The target is a GNAT family acetyltransferase from Planococcus.

Target sequence: MLIREAKRDEVHLLKEQRLAAYQAFQEELSPKNWGQLKSNLAANNLQPAVEVFVAEIGWEIVGSVMLFPANSRSYADDKATTKFPEIRLLAVTPEYRSRGVGKALVEHCIDLSKIRKQKSIGLYTGCFMQHAIELYEKMGFQRITSLDFKPLNDEFTVKAFRFDI

Starting minibinder sequence: MDPVEKVLAEVFKIFLENLPKLKTKGQVFLWFRRYFNKKISKLPSYDEEEKKRKFAEAEQFMIDIVEALN

Folding the sequences together gives this model.
Amino acid sequence: MLIREAKRDEVHLLKEQRLAAYQAFQEELSPKNWGQLKSNLAANNLQPAVEVFVAEIGWEIVGSVMLFPANSRSYADDKATTKFPEIRLLAVTPEYRSRGVGKALVEHCIDLSKIRKQKSIGLYTGCFMQHAIELYEKMGFQRITSLDFKPLNDEFTVKAFRFDI
Amino acid sequence: MDPVEKVLAEVFKIFLENLPKLKTKGQVFLWFRRYFNKKISKLPSYDEEEKKRKFAEAEQFMIDIVEALN
């Protein structure tokens, strides 16, 4: 398995891989929450500082992730900026789950943040994403419950996590 | 017949069967790499640069077809 930065001509094509990875959650989210997530998954106009990484097995891209730099627009509060880098839109192709793809992509983002002298790296995940939550806890991410938010003030909670470097 | 071209011919037949499901460049990109990977992994040693060239030409050809139809 190879982890690399996405090629420039791949970045806007990866939305299909992300949509396929999250498709099962359509049934667990309200239409409005799903619409918002789908819009984020389809985003093609990334700011230059956002980095996209892919996992490859042979000729197939089996996972992707975005690394947002510190001082990016906050996910929880659009009037705030983050104090640390954030992992966003981690997407593992369904047929390749439980093969360490998600862990490898997250580890790559952590390693880059260590090289860049960051104090921590954060992420957000939906409350229904139990396998992702278990992964982050096993890797040493800690819950930051004060940063949890509900995008539509309904039962859907976005849970915040942080890894201290 | 060249073994990579044989693989590509097989993948192309499946591509034609899947045309109703393939509407965008990104769908072809994801689909072709998956199916090529499944078929190519069992070939004997081959020139990697030539394999990459044939891969890229075939991917672009399938993308062009889907764009023309949609």

Every structure and every effect on binding here is a computational prediction, not a measurement.

## Step 1: Binder position 55

Is the p.Phe55Asp variant going to bind the target worse than the starting design, our first reference?

Prediction: Yes, far worse. Phe55, in binder helix 3, rests against target Trp59, and with aspartate no reliable pose emerges. A short, charged side chain is probably a poor substitute for an aromatic ring beside the indole.

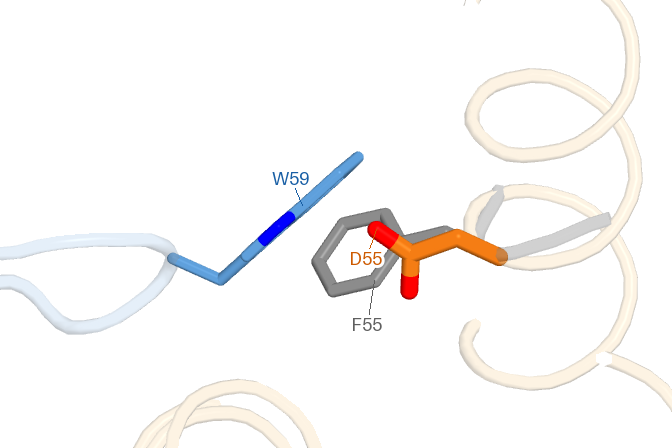
p.Phe55Asp laid onto the earlier pose, with the old side chain gray, the new one orange and target Trp59 blue. Throughout, dashed lines are the polar contacts of just the one model drawn; only those that persist from model to model count as bonds in the text.

## Step 2: Binder position 29

p.Phe29Gln would impair recognition of the target. True?

Prediction: Not true; recognition improves greatly. Phe29, in binder helix 2, lies against target Glu10, Leu13 and Ile61. Glutamine keeps the Leu13 contact and hydrogen-bonds to the target backbone at Asp9 and Leu13, which a phenyl ring cannot do. Those bonds plausibly explain the gain. Elsewhere, binder Leu30 and Arg33 gain packing against target Leu13 and Glu10 respectively, while binder Thr24 loses its hydrogen bond to target Glu16. This variant becomes the reference.

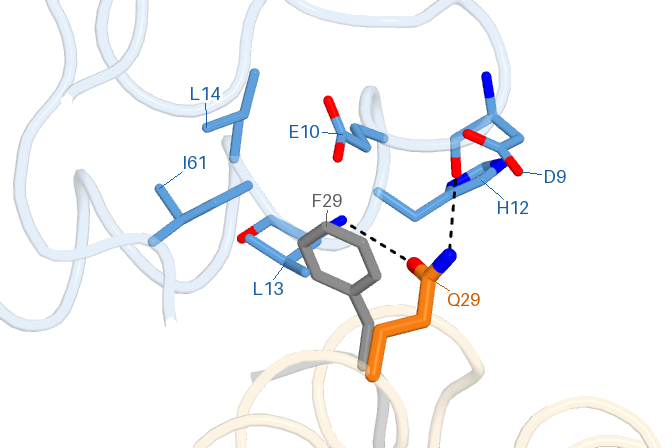
p.Phe29Gln with target Asp9, Glu10, His12, Leu13, Leu14 and Ile61.

## Step 3: Binder position 2

Can you tell me whether p.Asp2Thr improves or worsens binding?

Prediction: It worsens it sharply. Asp2 sits in a binder loop with no steady hold on the target, yet the variant cannot be placed with confidence. The contacts do not explain this.

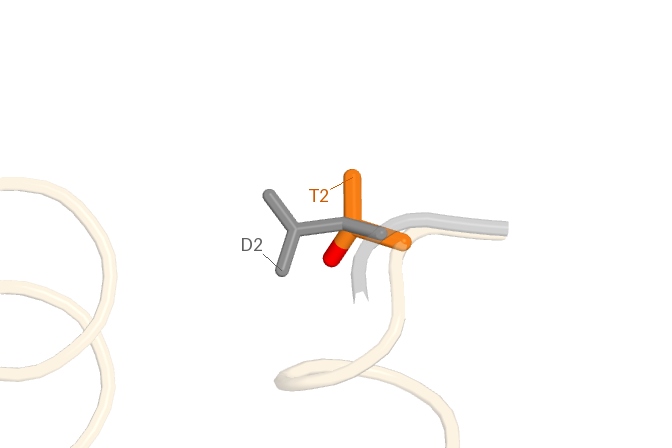
p.Asp2Thr, with no target residue close enough to draw.

## Step 4: Binder position 29

Is p.Gln29Trp an improvement or a regression over the reference?

Prediction: A large regression. Glutamine bonds to the backbone of target Asp9 and Leu13, whereas tryptophan yields no convincing complex. Both aromatic residues trail glutamine, suggesting that this site prefers a slender polar group to a bulky ring.

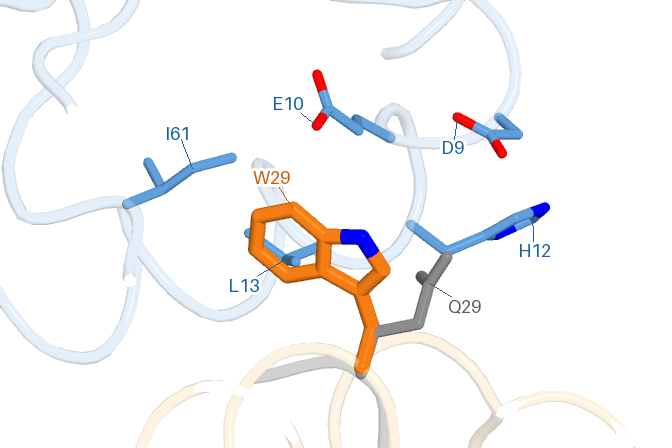
p.Gln29Trp laid onto the earlier pose, with target Asp9, Glu10, His12, Leu13 and Ile61.

## Step 5: Binder position 52

Does p.Lys52Leu help or hurt?

Prediction: It hurts badly. Lys52, in binder helix 3, leans on target Trp59, and leucine leaves the pose uncertain. Hydrophobicity alone seems insufficient; lysine's reach or positive charge may matter.

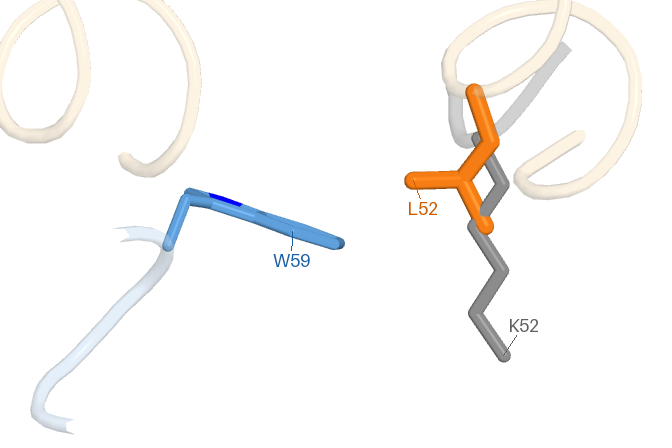
p.Lys52Leu beside target Trp59.

## Step 6: Binder position 37

Is the p.Asn37Arg variant going to bind worse?

Prediction: Yes, much worse. Asn37, in binder helix 2, hydrogen-bonds to the backbone of target Ile57 and Trp59 and nestles against Gly58, Trp59 and Glu60. Arginine gives no dependable pose, perhaps because it is too long for such a close approach to the main chain.

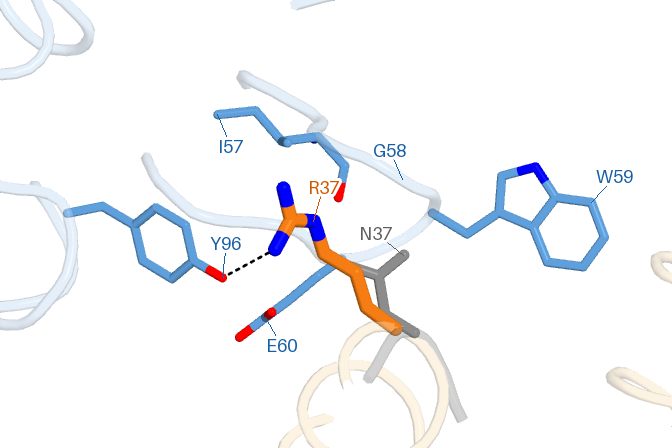
p.Asn37Arg with target Ile57, Gly58, Trp59, Glu60 and Tyr96.

## Step 7: Binder position 35

p.Tyr35Thr would impair recognition of the target. True?

Prediction: Not true; recognition improves. Neither residue makes steady contact with the target from this spot in binder helix 2, so the interface offers no direct explanation. The edit joins Gln29 in the reference.

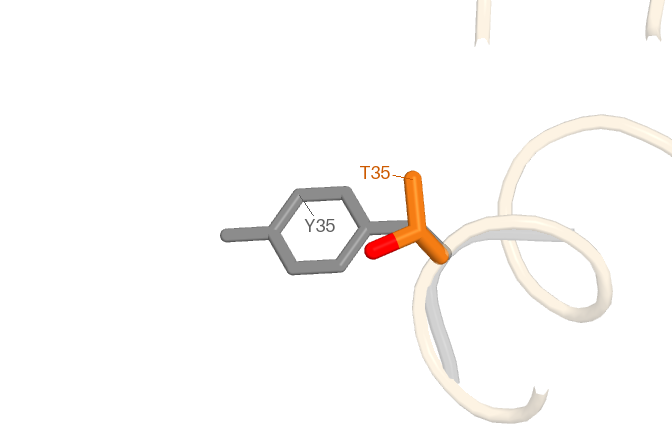
p.Tyr35Thr, with no target residue near enough to show.

## Step 8: Binder position 37

Does p.Asn37Gly improve or worsen binding?

Prediction: It worsens it. Glycine gives up asparagine's hydrogen bonds and only grazes target Gly58 and Trp59. Binder Lys38 gains a backbone-to-backbone hydrogen bond with target Gly58, and binder Ser41 meets Gly58 and Trp59. However, binder Arg33 and Phe36 lose their packing against target Glu10 and Trp59 respectively. The new contacts apparently fall short of replacing the old.

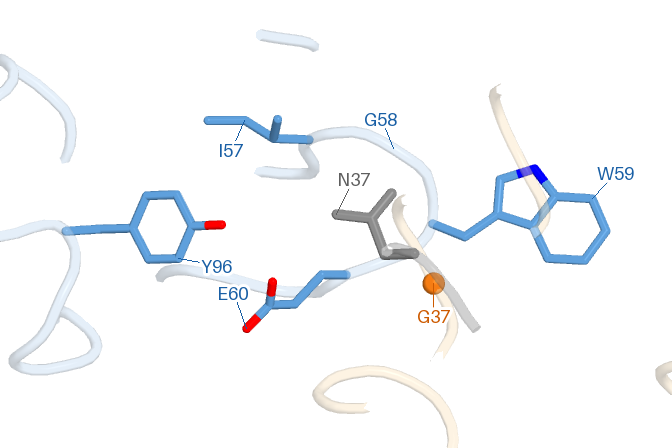
p.Asn37Gly with target Ile57, Gly58, Trp59, Glu60 and Tyr96.

## Step 9: Binder position 51

In terms of binding, is p.Lys51Leu an improvement or a regression?

Prediction: Neither; it performs on par. From binder helix 3, both side chains touch target Trp59, so the positive charge looks dispensable here, although the same swap is costly at neighbouring position 52. The reference stays unchanged.

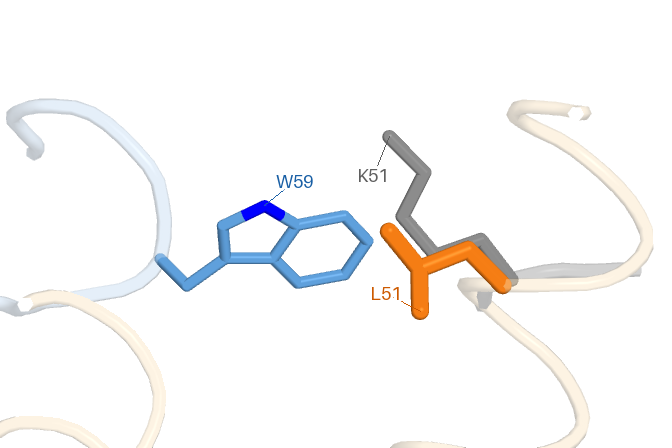
p.Lys51Leu beside target Trp59.

## Step 10: Binder position 37

Does p.Asn37Asp help or hurt?

Prediction: It hurts severely, leaving no trustworthy pose. Aspartate has nearly asparagine's shape, but carries a negative charge and cannot donate a side-chain hydrogen bond. It probably fails to replace the bonds to the backbone of target Ile57 and Trp59, and may also repel target Glu60.

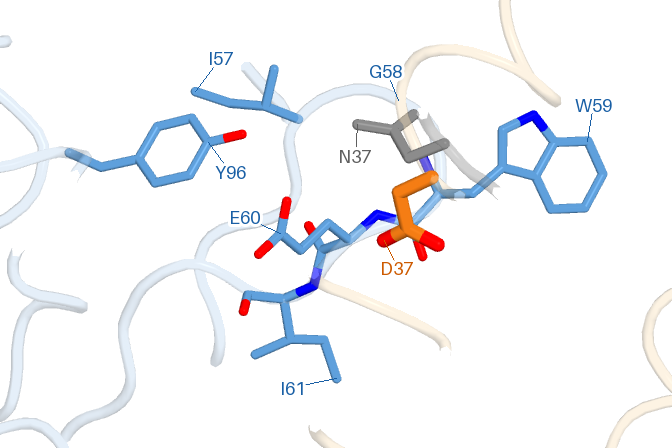
p.Asn37Asp laid onto the earlier pose, with target Ile57 through Ile61 and Tyr96.

## Step 11: Binder position 25

Is the p.Lys25Ile variant going to bind worse?

Prediction: No, about equally. In the reference, Lys25 of binder helix 2 rests against target His12, and isoleucine does likewise. Either hydrocarbon chain seems adequate for this contact. The reference keeps lysine.

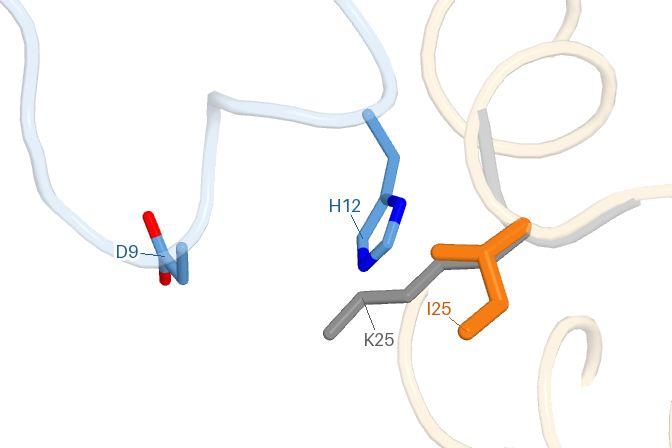
p.Lys25Ile with target Asp9 and His12.

## Step 12: Binder position 52

p.Lys52Glu would impair recognition of the target. True?

Prediction: True, and greatly so. Lysine lies against target Trp59, while glutamate produces no well-defined complex. With leucine also faring poorly, an attraction between lysine's positive charge and the indole ring is plausible, though the contacts show only packing.

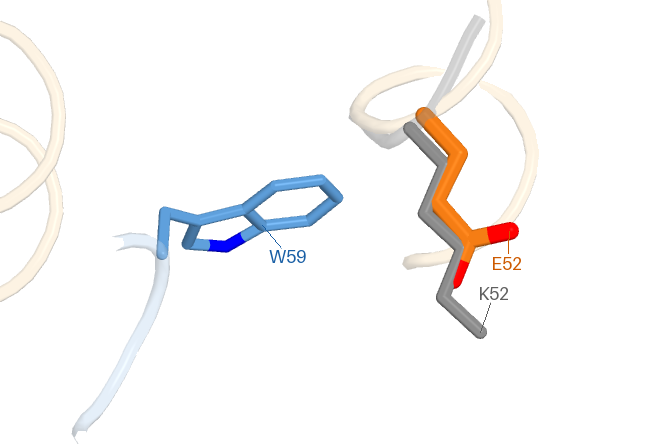
p.Lys52Glu beside target Trp59.

## Step 13: Binder position 26

Can you tell me whether p.Gly26Ser improves or worsens binding?

Prediction: It worsens it drastically. Gly26, in binder helix 2, just brushes target His12, Leu13 and Glu16, and the serine variant finds no secure placement. Light contact need not mean spare room: the binder and target helices may approach too closely here for even a small side chain.

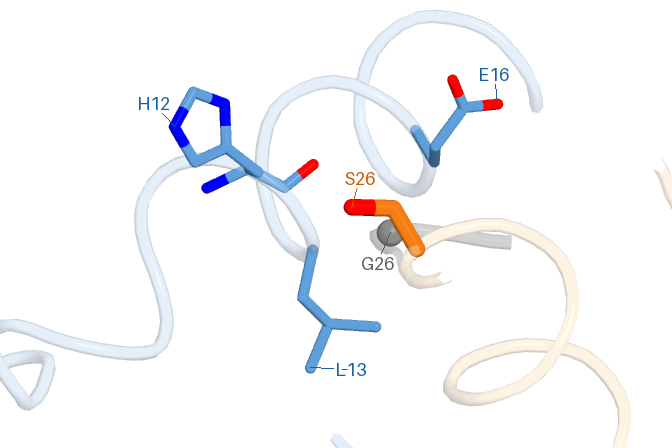
p.Gly26Ser with target His12, Leu13 and Glu16.

## Step 14: Binder position 51

Is p.Lys51Ala an improvement or a regression over the reference?

Prediction: An improvement. Alanine still touches target Trp59, and Tyr46, in a binder loop, now both packs against that tryptophan and hydrogen-bonds to it. A methyl group may leave room for this arrangement where lysine and leucine do not. The edit is carried into the reference.

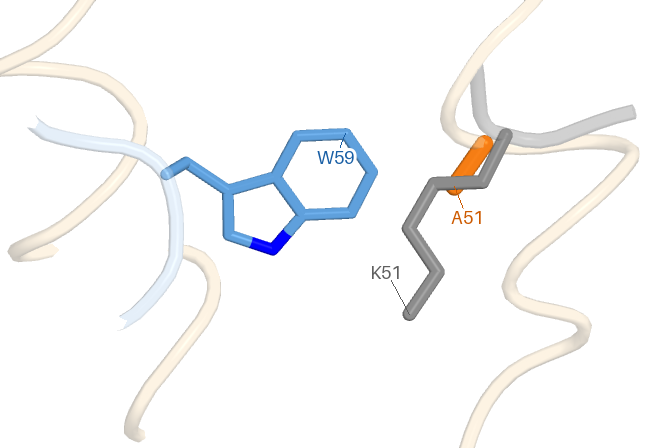
p.Lys51Ala beside target Trp59.

## Step 15: Binder position 61

Does p.Phe61Glu help or hurt?

Prediction: Neither. This position in binder helix 3 has no lasting target contact with either residue, which may be why so large a chemical change is tolerated. The edit is not kept.

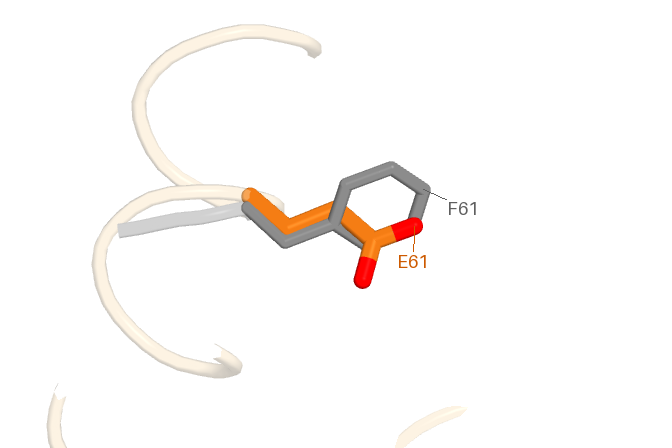
p.Phe61Glu, with no target residue within drawing range.

## Step 16: Binder position 51

Is the p.Ala51Glu variant going to bind worse?

Prediction: Yes, worse. Glutamate maintains contact with target Trp59, but its surroundings change: binder Glu48 comes against the tryptophan and binder Ile40 loses touch with it. Exchanging a hydrophobic neighbour for acidic ones probably suits the ring less well.

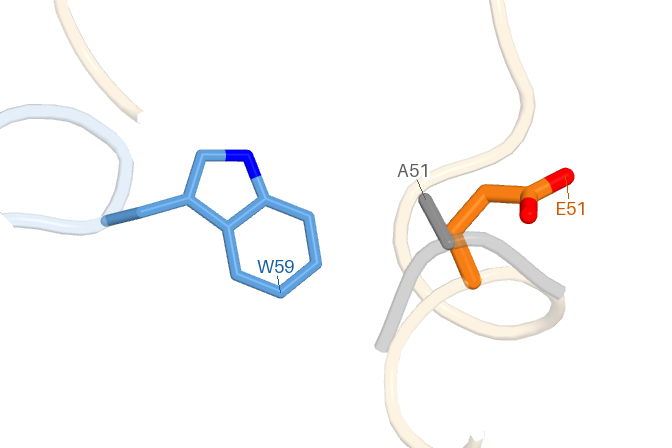
p.Ala51Glu beside target Trp59.

## Step 17: Binder position 27

p.Gln27Met would impair recognition of the target. True?

Prediction: Not true; recognition stays about steady. Both residues lie against target Glu16 from binder helix 2, suggesting that this contact does not need the amide. The reference retains glutamine.

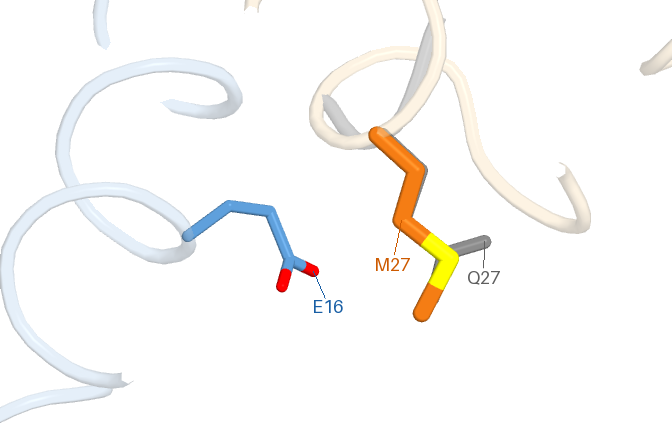
p.Gln27Met beside target Glu16.

## What the target wants

The best design overall carries p.Phe29Gln, p.Tyr35Thr and p.Lys51Ala. It is predicted to bind far better than the start, and its interface is modelled with confidence.

Final sequence: MDPVEKVLAEVFKIFLENLPKLKTKGQVQLWFRRTFNKKISKLPSYDEEEAKRKFAEAEQFMIDIVEALN

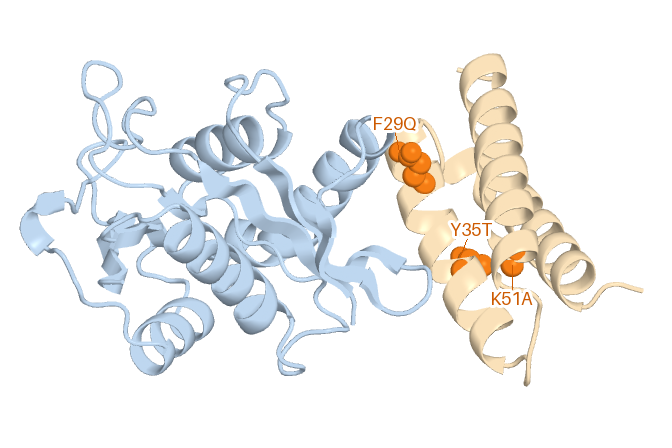
The whole final complex, with the target pale blue, the binder pale orange and side chains that differ from the start as orange spheres.

Along the target's helical stretch from Asp9 to Gln17, the predictions favor glycine at binder position 26 and a slim, hydrogen-bonding glutamine at 29. Binder positions 25 and 27 accept the hydrophobic replacements tried, without gain. Binder Leu30 adds packing, while Arg33 forms a salt bridge with target Glu10, and binder Arg34 with target Glu60 and Glu95, although no edit tests these residues.

Around target Trp59, the predictions favor a neutral asparagine at binder position 37 to bond with the backbone, a small alanine at 51, a long, positive lysine at 52 and an aromatic phenylalanine at 55. Binder Phe36, Ile40 and Tyr46 complete that cluster. Away from the interface, binder Asp2 and Thr35 are preferred for reasons the contacts leave open.

The predictions argue against serine at binder position 26, aromatic bulk at 29, replacing the amide at 37, leucine at 52, and acidic side chains at 51, 52 or 55 beside the target's tryptophan.